# Reshaping a minibinder for a red algal nitrogen regulator

How can a small protein cover exposed hydrophobic side chains while also satisfying the charges and backbone groups around them? This site on the global nitrogen transcriptional regulator from Rhodomelaceae posed that problem, with isoleucines and tyrosines lying among lysines, aspartates and open strand edges.

The target sequence was: MKWINFLIGQNIPYYIYKLHKEDTIIVNYYVSQINKIILIIDGSIYCVKVFPNKELLPIALLKKNNLFRIEQSKTKQQFYYQLKALKKTYIITFNLNDIYKKTSNSFLIDILYSYDDTLKQYEIMNEIMSQKYIKNRIFQIILLLCLQFGKVNQNKIYLTFKISYRELAILSGTNKTTVSRILKKMNRDKLIEYYKKNKIYICNIFKITLKNY

The starting minibinder, 71 residues long, was: DELMVFDKNGKPRKALGIPAEIEKKFSKEELDKLIDLFDKLDDNDDDEEIQDKLDKLLDKIMESFYDKEED

A model of the two together, with the target as the first chain:
């Protein structure tokens, strides 16, 4: 593990956390937290903004080697961030301020690549959330999950972990009732299959087209 | 300087951090084993057997850490 090996080799303080599915990190901005990096070693976290009216805005679905940096706000914010574990997840934390006194350019380059990969995840979420129709957002979230975490069996992609209607509702910017209705329709149209325990399969990856979704 | 972590019911969850500079409560063997397990997991994403070994090791480390502080 390149992250841990560097941090140990340079005697940089770090912390390892195990997150269970649905565990939530509430991001705070105390001085001791500023410039803390939260880096995903394995698993997945989705990042949401929480507004004063308790509404949630999904901003990214993060995966292995992605990061979240706790930054000092230049202005007072009217929201805060939550990082929610989509599945069993291991993260490592460290402070960027502890690194600047060390001379390893390769580690800083690895952080820059992690930022670049993380930015791609934000761009994907922004693209999905800009879709006009809720059914397209829900299908594109399912497709994203399958492409990033799915396994292929014959002509199907399936998720190896459960995803709830609540999680899909948050990620697609809608509610559980709408998710349930749309998933039932996708199942009738044979685009997906779903079972008890919220397992989801895409039935035929070679016939999936965007003209309907 | 711990993260604010909550479970699905909104209850706080203790999370273990392992400081690289201070190993007073952890052996070098435990740290080397932890790194080895993460290296194997990096090569085998989401491997349940490796995750189970990691969970057991982290739970053991957490128990040792918090039990010593209570005493």
């Amino acid at each position: 593990m390149k992250w841990i090996n560097f941090l140990i080799g340079q005697n940089i303080p770090y912390y390892i956390y195990k997150l269970h599915k649905e565990d939530t990190i509430i991001v705070n901005y105390y001085v001791s937290q500023i410039n803390k990096i939260i880096l995903i070693i394995d698993g997945s976290i989705y990042c949401v903004k929480v507004f004063p009216n308790k509404e949630l805005l999904p901003i990214a679905l993060l995966k292995k080697n992605n990061l979240f940096r706790i930054e000092q706000s230049k202005t007072k914010q009217q929201f805060y961030y939550q990082l929610k574990a989509l599945k069993k997840t291991y993260i490592i934390t460290f402070n960027l301020n502890d690194i600047y006194k060390k001379t390893s350019n390769s580690f800083l380059i690895d952080i820059l690549y992690s930022y670049d990969d993380t930015l791609k995840q934000y761009e994907i979420m922004n693209e999905i959330m800009s879709q006009k129709y809720i059914k397209n957002r829900i299908f594109q979230i399912i497709l994203l999950l399958c492409l990033q975490f799915g396994k292929v069996n014959q002509n199907k992609i399936y998720l190896t972990f459960k995803i709830s209607y609540r999680e899909l509702a948050i990620l697609s910017g809608t509610n559980k009732t709408t998710v349930s209705r749309i998933l039932k329709k996708m199942n009738r149209d044979k685009l997906i299959e779903y079972y008890k325990k919220n397992k989801i399969y895409i039935c035929n990856i070679f016939k999936i087209t965007l003209k309907n979704y | 300087d711990e993260l604010m972590v909550f479970d699905k019911n909104g209850k706080p969850r203790k999370a273990l951090g392992i400081p690289a500079e201070i190993e007073k409560k952890f052996s070098k063997e435990e740290l080397d084993k932890l790194i080895d397990l993460f290296d194997k997991l990096d090569d085998n994403d989401d491997d349940e057997e490796i995750q189970d070994k990691l969970d057991k090791l982290l739970d053991k480390i957490m128990e040792s850490f918090y039990d010593k502080e209570e005493d």

The binder's opening loop ran along the target's strands, its second helix lay against the target's N-terminal region, and its third helix crossed target Y90. Each candidate was built from the best design so far and compared with it. All structures and effects on binding were computed rather than measured, with each verdict reflecting how a predictive model judged the interface.

## M4W

The first candidate put tryptophan in the opening loop, where binder M4 paired its backbone with target I26 and rested against target N28. Predicted affinity was essentially unchanged, so methionine stayed. The larger ring added side-chain contact with target I26 and Y30, but covering more surface brought no evident benefit.

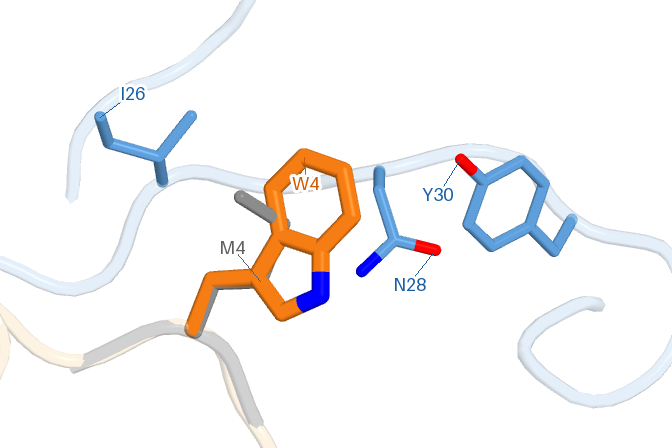
M4W beside target I26, N28 and Y30, with the old side chain gray, the new one orange and target residues blue. Throughout, dashed lines are the polar contacts of just the one model drawn; only those that persist from model to model count as bonds in the text.

## E2D

Binder E2, which only grazed target Y17 and Q33, was shortened to aspartate. The modelled interface held steady, and the substitution was set aside. The new acid remained peripheral, while neighbouring binder D1 traded some contacts for others.

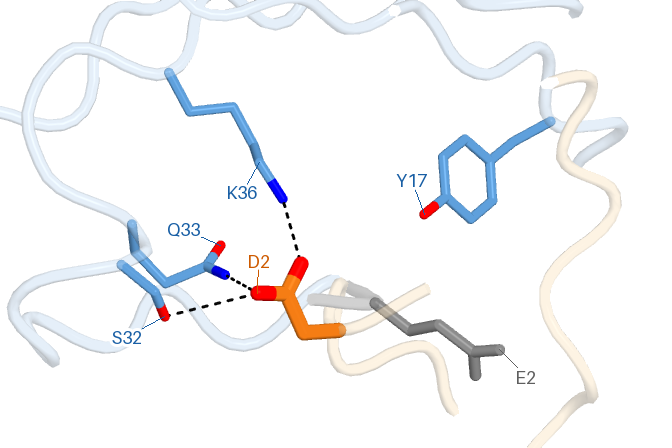
E2D near target Y17, S32, Q33 and K36.

## D46N

In the loop between the second and third helices, binder D46 formed a salt bridge with target K87 but sat near the like charge of target D42. With asparagine there, the candidate was predicted to bind about as well and was not kept. The amide hydrogen-bonded to target K87, so relief from repulsion may have offset the lost salt bridge.

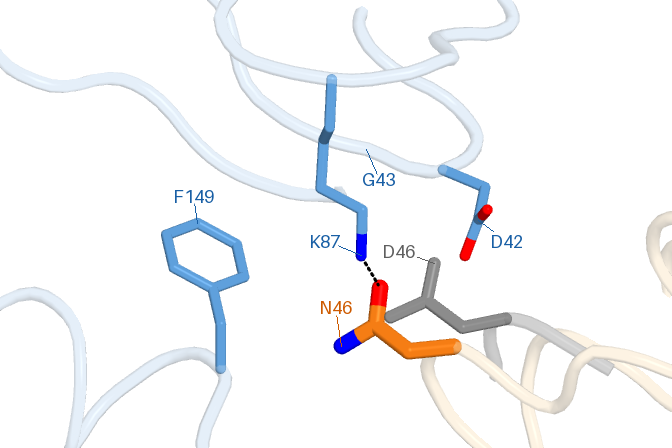
D46N among target D42, G43, K87 and F149.

## F6I and R13P

Isoleucine replaced binder F6, which met target T24 and I26, and proline replaced binder R13, which hydrogen-bonded to target H20 and paired with the charge of target D23. Predicted binding hardly moved, and neither substitution advanced. Isoleucine preserved the backbone bond to target T24 and the contact with I26. Proline found no lasting partner, suggesting that the arginine's contacts were dispensable here.

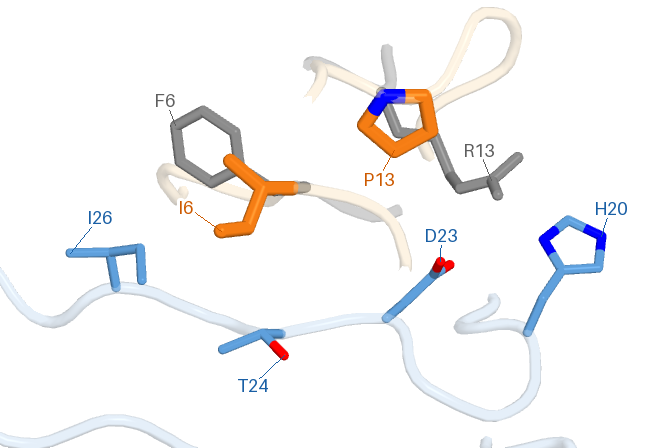
F6I and R13P with target H20, D23, T24 and I26.

## L3E and F38Y

Binder L3, nestled against target Y17, I25 and I38, became glutamate. In the second helix, binder F38, surrounded by target M1, I4, I16, I41 and Y90, became tyrosine. The modelled interface deteriorated, and the pair was dropped. The binder could not be placed reliably, leaving no new contacts to interpret. Burying either a charge or a hydroxyl could have been costly, but the effects were not separated.

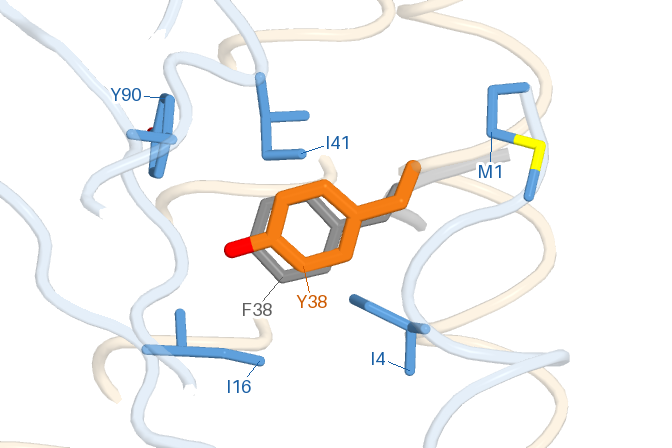
F38Y with target M1, I4, I16, I41 and Y90.

## F38L and D45L

Leucine replaced both binder F38, in that same hydrophobic patch, and binder D45, a loop residue attracted to target K64 but close to the acidic target D42. Predicted affinity was lower, so the starting design remained. Again the model gave no trustworthy arrangement. A poorer fit in the patch or loss of the salt bridge might have been responsible.

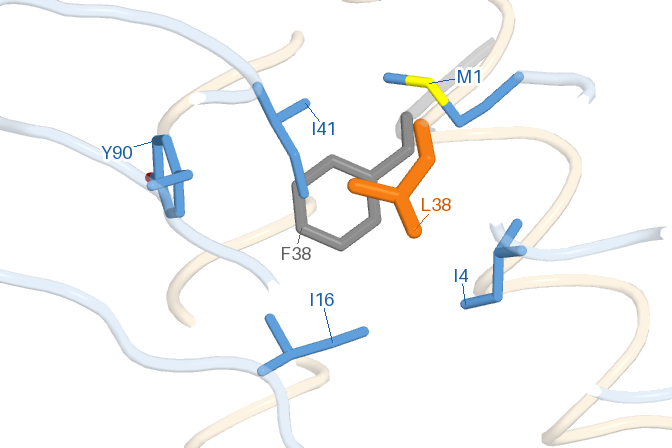
F38L with target M1, I4, I16, I41 and Y90.

## E2Q

Binder E2, still at the fringe of target Y17 and Q33, became glutamine. This candidate was predicted to bind better and became the best design so far. Glutamine lay against target Y15 and made a backbone-mediated hydrogen bond with target Q33. Since aspartate had made no difference, a neutral side chain long enough to reach the tyrosine may have been what helped.

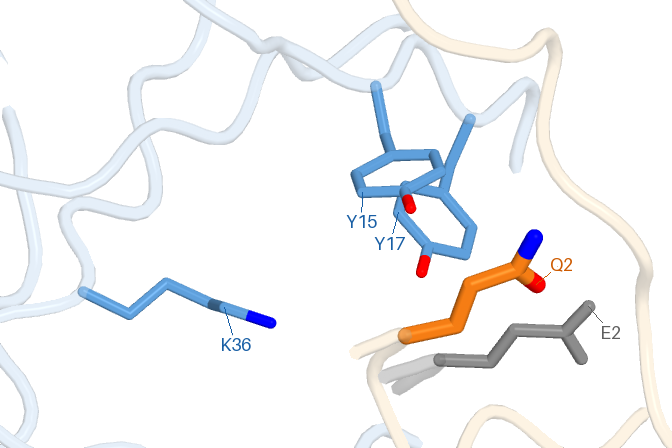
E2Q near target Y15, Y17 and K36.

## I35M and Q51K

Methionine replaced binder I35, which skimmed the target's N-terminal region from the second helix. Lysine replaced binder Q51, which hydrogen-bonded to target D42 and contacted target K88 and Y90 from the third. Together they were predicted to diminish binding and were discarded.

Methionine reached target N5 and I8. Lysine gained a salt bridge with target D42 but approached the positive target K87, while binder F38 and L41 lost contact with target Y90. Those costs may have outweighed the new charge pair, though neither substitution was tested alone.

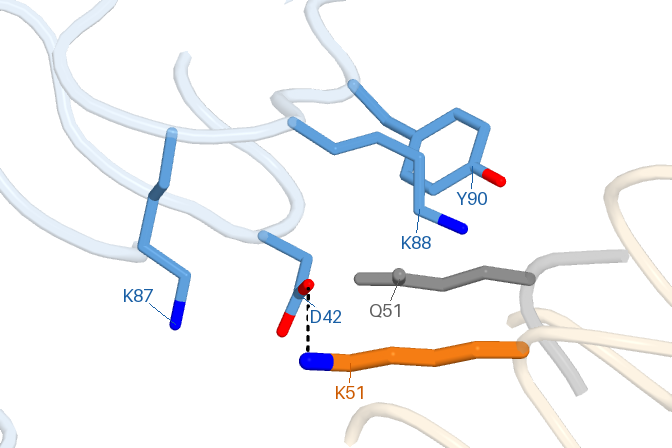
Q51K among target D42, K87, K88 and Y90.

## L16Y and I18Y

Tyrosines went into the binder's short strand, replacing L16, whose backbone paired with target I16, and I18, which leaned on target Y15. The modelled interface was no better or worse, and both were left behind. Backbone pairing vanished at binder position 16 but appeared between position 18 and target Y14, plausibly an even exchange.

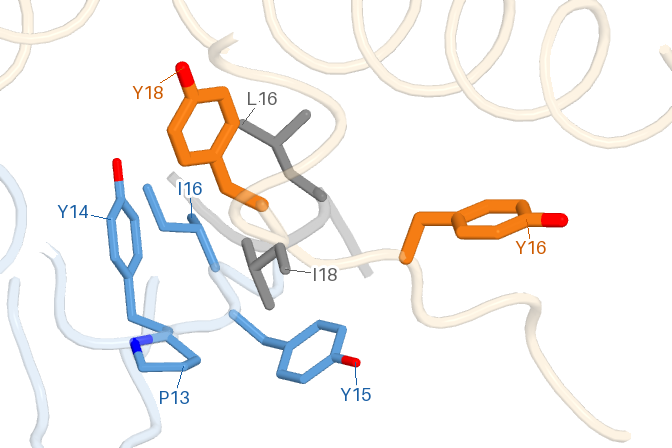
L16Y and I18Y along target P13, Y14, Y15 and I16.

## Q51F and L54F

Binder Q51 and L54 both touched target Y90 from the third helix, and both became phenylalanine. The candidate was predicted to bind worse and went no further. Both rings met target Y90, but position 51 lost its hydrogen bonds, and contacts shifted along the binder's second helix. Alongside the lysine result, this hinted that a neutral polar group suited position 51, although each test included another substitution.

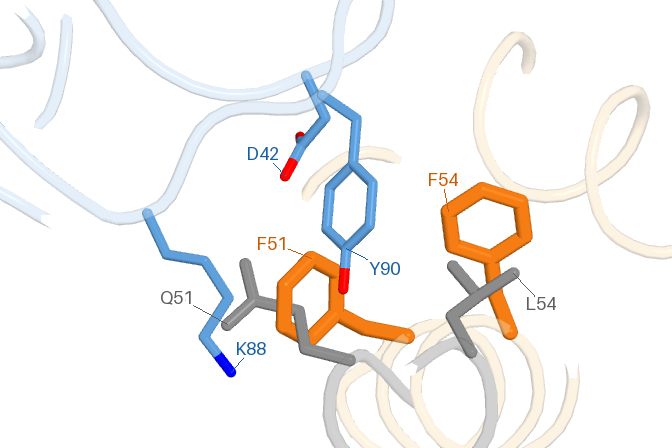
Q51F and L54F beside target D42, K88 and Y90.

## D39N and D42E

In the second helix, binder D39, hydrogen-bonded to the backbone of target M1, became asparagine. The binder's own D42, salt-bridged to target K64, became glutamate. The modelled interface improved, and both were carried forward.

Asparagine engaged target K2 and hydrogen-bonded to target N5. Glutamate gave up the salt bridge but lay against target K2, W3 and I41, bonding to the backbone of W3. Binder D43 also gained a salt bridge with target K2. The pair seemed to fit the start of the target's first helix, where exposed backbone amides can welcome a carboxylate, but the credit could not be divided.

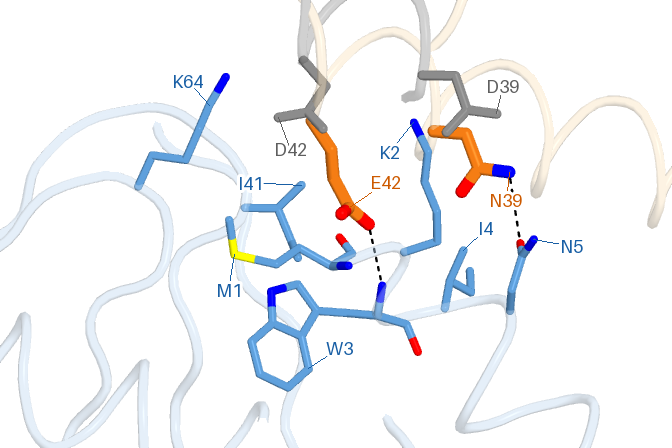
D42E and D39N with target M1, K2, W3, I4, N5, I41 and K64.

## P19T and F38M

Threonine replaced binder P19, a loop residue against target Y15, and methionine replaced binder F38, which now touched target I4, I16 and I41. Predicted affinity was higher, making this the best design so far.

Threonine only brushed target Y14. Methionine kept the ring's partners and added target I92, while binder L34 and L41 settled against target I16 and I41, respectively. A flexible, unbranched chain may have fitted this patch more easily than phenylalanine, tyrosine or leucine, but position 38 was never changed alone.

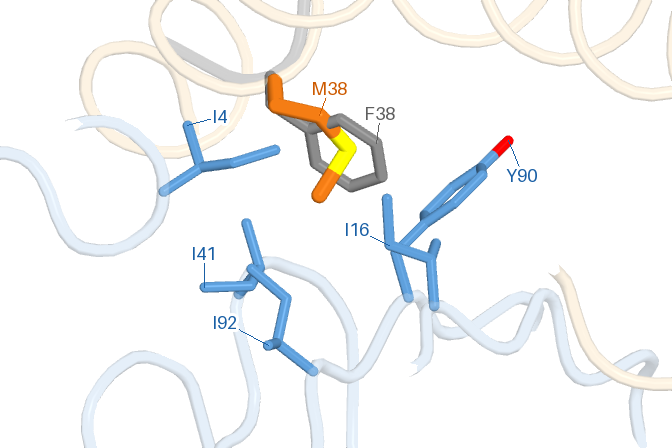
F38M among target I4, I16, I41, Y90 and I92.

## A20L and N44I

Binder A20, in the first helix and just within reach of target N11, became leucine. Binder N44, a loop residue skirting target D42 and K64, became isoleucine. The pair was predicted to diminish binding and was not retained. Leucine met target N11, while isoleucine stayed marginal. These contacts did not explain the decline.

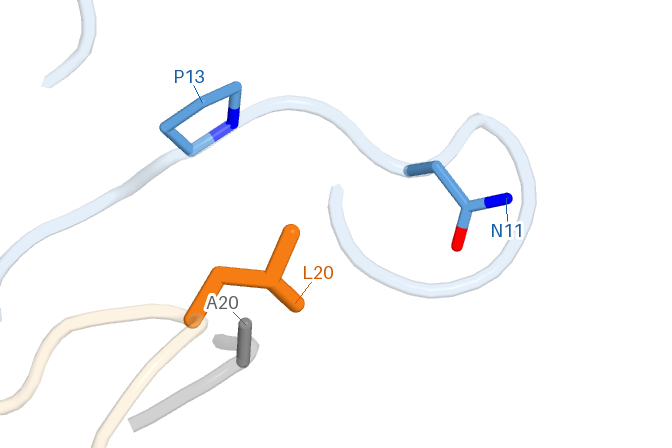
A20L near target N11 and P13.

## G17P

Proline replaced binder G17, which made only faint contact with target Y14 and Y15 from the short strand. This was predicted to boost binding, and it was kept. The ring rested on target Y15 and may also have steadied a flexible backbone. Farther away, binder E42 gained a hydrogen bond to the backbone of target I4. Binder M38 lost touch with target I92, so that contact appeared inessential.

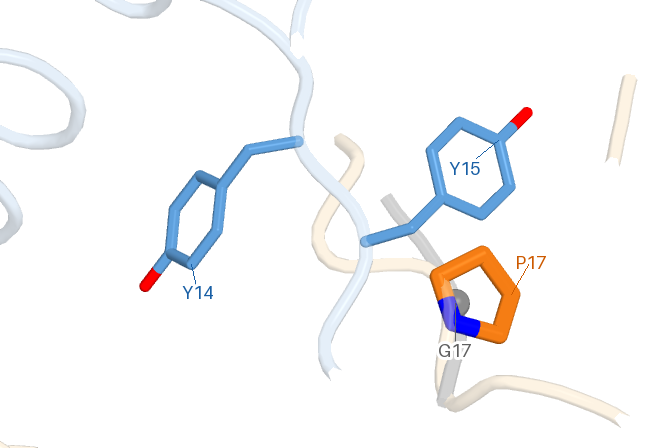
G17P beside target Y14 and Y15.

## A20E

Binder A20, by now without a consistent target partner, became glutamate. Predicted affinity stayed level, and alanine remained. The acid scarcely reached target N11, as might be expected of a position at the rim.

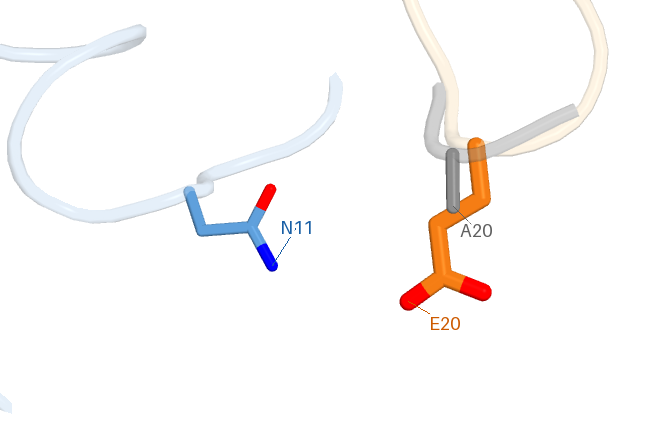
A20E near target N11.

## D7N

In the opening loop, binder D7, in glancing contact with target D23, became asparagine. The modelled interface showed no clear change, so aspartate stayed. Asparagine was just as loosely engaged, suggesting that there had been little repulsion to relieve.

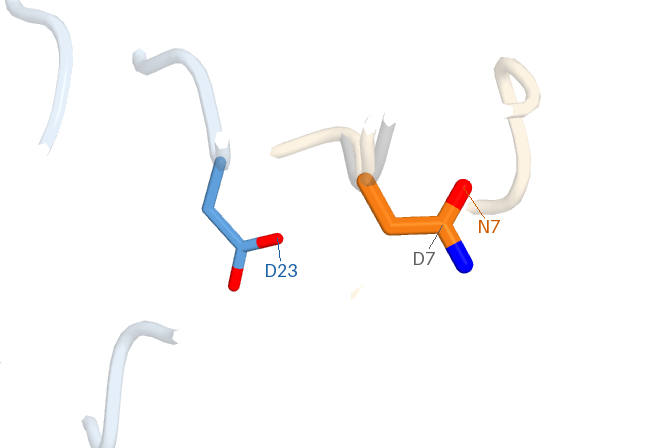
D7N near target D23.

## Q2A and D46N

Alanine replaced binder Q2, which lay on target Y15, and asparagine replaced binder D46, which engaged target D42, K87 and T160. Predicted affinity was lower, and both were dropped. Alanine lost the tyrosine contact, while asparagine kept its partners but traded the salt bridge for a hydrogen bond. Because D46N alone had been neutral, Q2A was the likelier cause, though that earlier test used a different background.

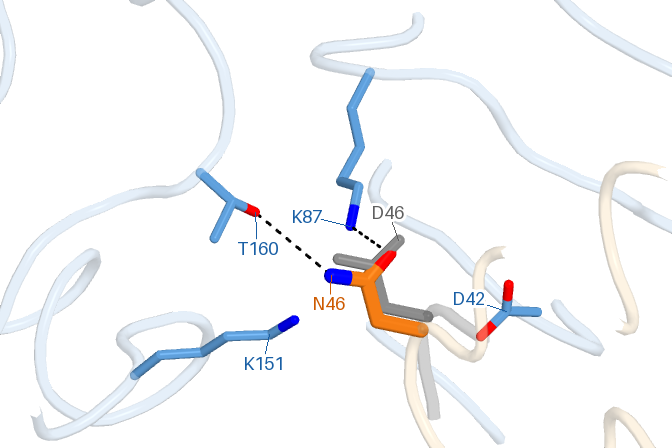
D46N among target D42, K87, K151 and T160.

## L3I

Binder L3, seated among target Y17, I25, K36, I38 and T93, became isoleucine. The candidate was predicted to bind much as before, and leucine was retained. Isoleucine preserved the contacts except that with target K36, suggesting that this patch tolerated either branching pattern.

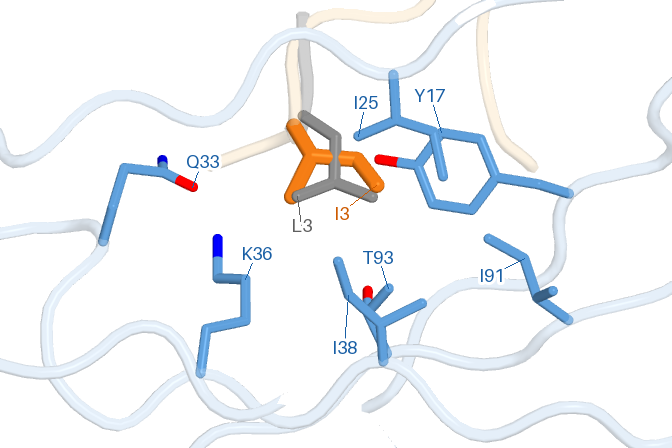
L3I among target Y17, I25, Q33, K36, I38, I91 and T93.

## E2Q, G17P, P19T, F38M, D39N and D42E together

The best design overall carried these substitutions. It was predicted to bind far better than the start, and its interface was modelled with confidence.

Its sequence was: DQLMVFDKNGKPRKALPITAEIEKKFSKEELDKLIDLMNKLEDNDDDEEIQDKLDKLLDKIMESFYDKEED

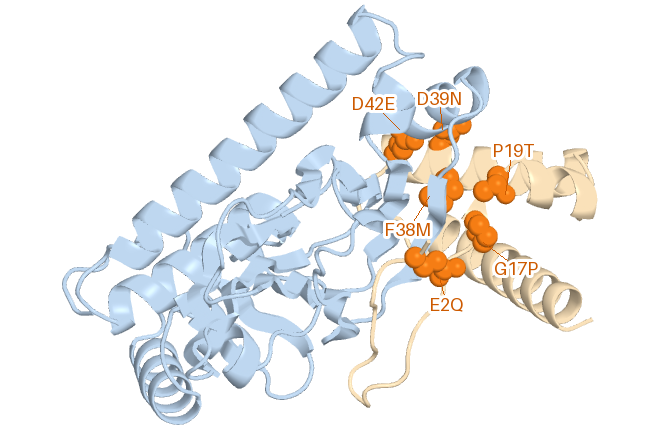
The final complex, with the target pale blue, the binder pale orange and the substituted side chains as orange spheres.

What did this target want from a binder? Along its strands, the predictions favored an aliphatic side chain at binder position 3, with binder Q2 and P17 against target Y15. Backbone pairing ran from binder positions 4, 6, 16 and 18 to target I26, T24, I16 and Y14, respectively, and the side-chain substitutions tried there brought no gain.

On the helical side, they favored designs with methionine at binder position 38 among the target's isoleucines, and with binder N39 and E42 at the start of the target's first helix, although these gains came from paired substitutions. Binder Q51 and L54 remained against target Y90, while binder D45, D46, D55 and D59 supplied acids for the target's lysines.

The predictions argued against making both binder positions 3 and 38 more polar, and against the combinations that put leucine at 38 and 45, lysine or phenylalanine at 51, alanine at 2, or hydrophobic bulk at 20 and 44. An added contact or salt bridge was not enough in itself. The favored designs kept the hydrophobic patches covered while giving the surrounding polar groups suitable partners.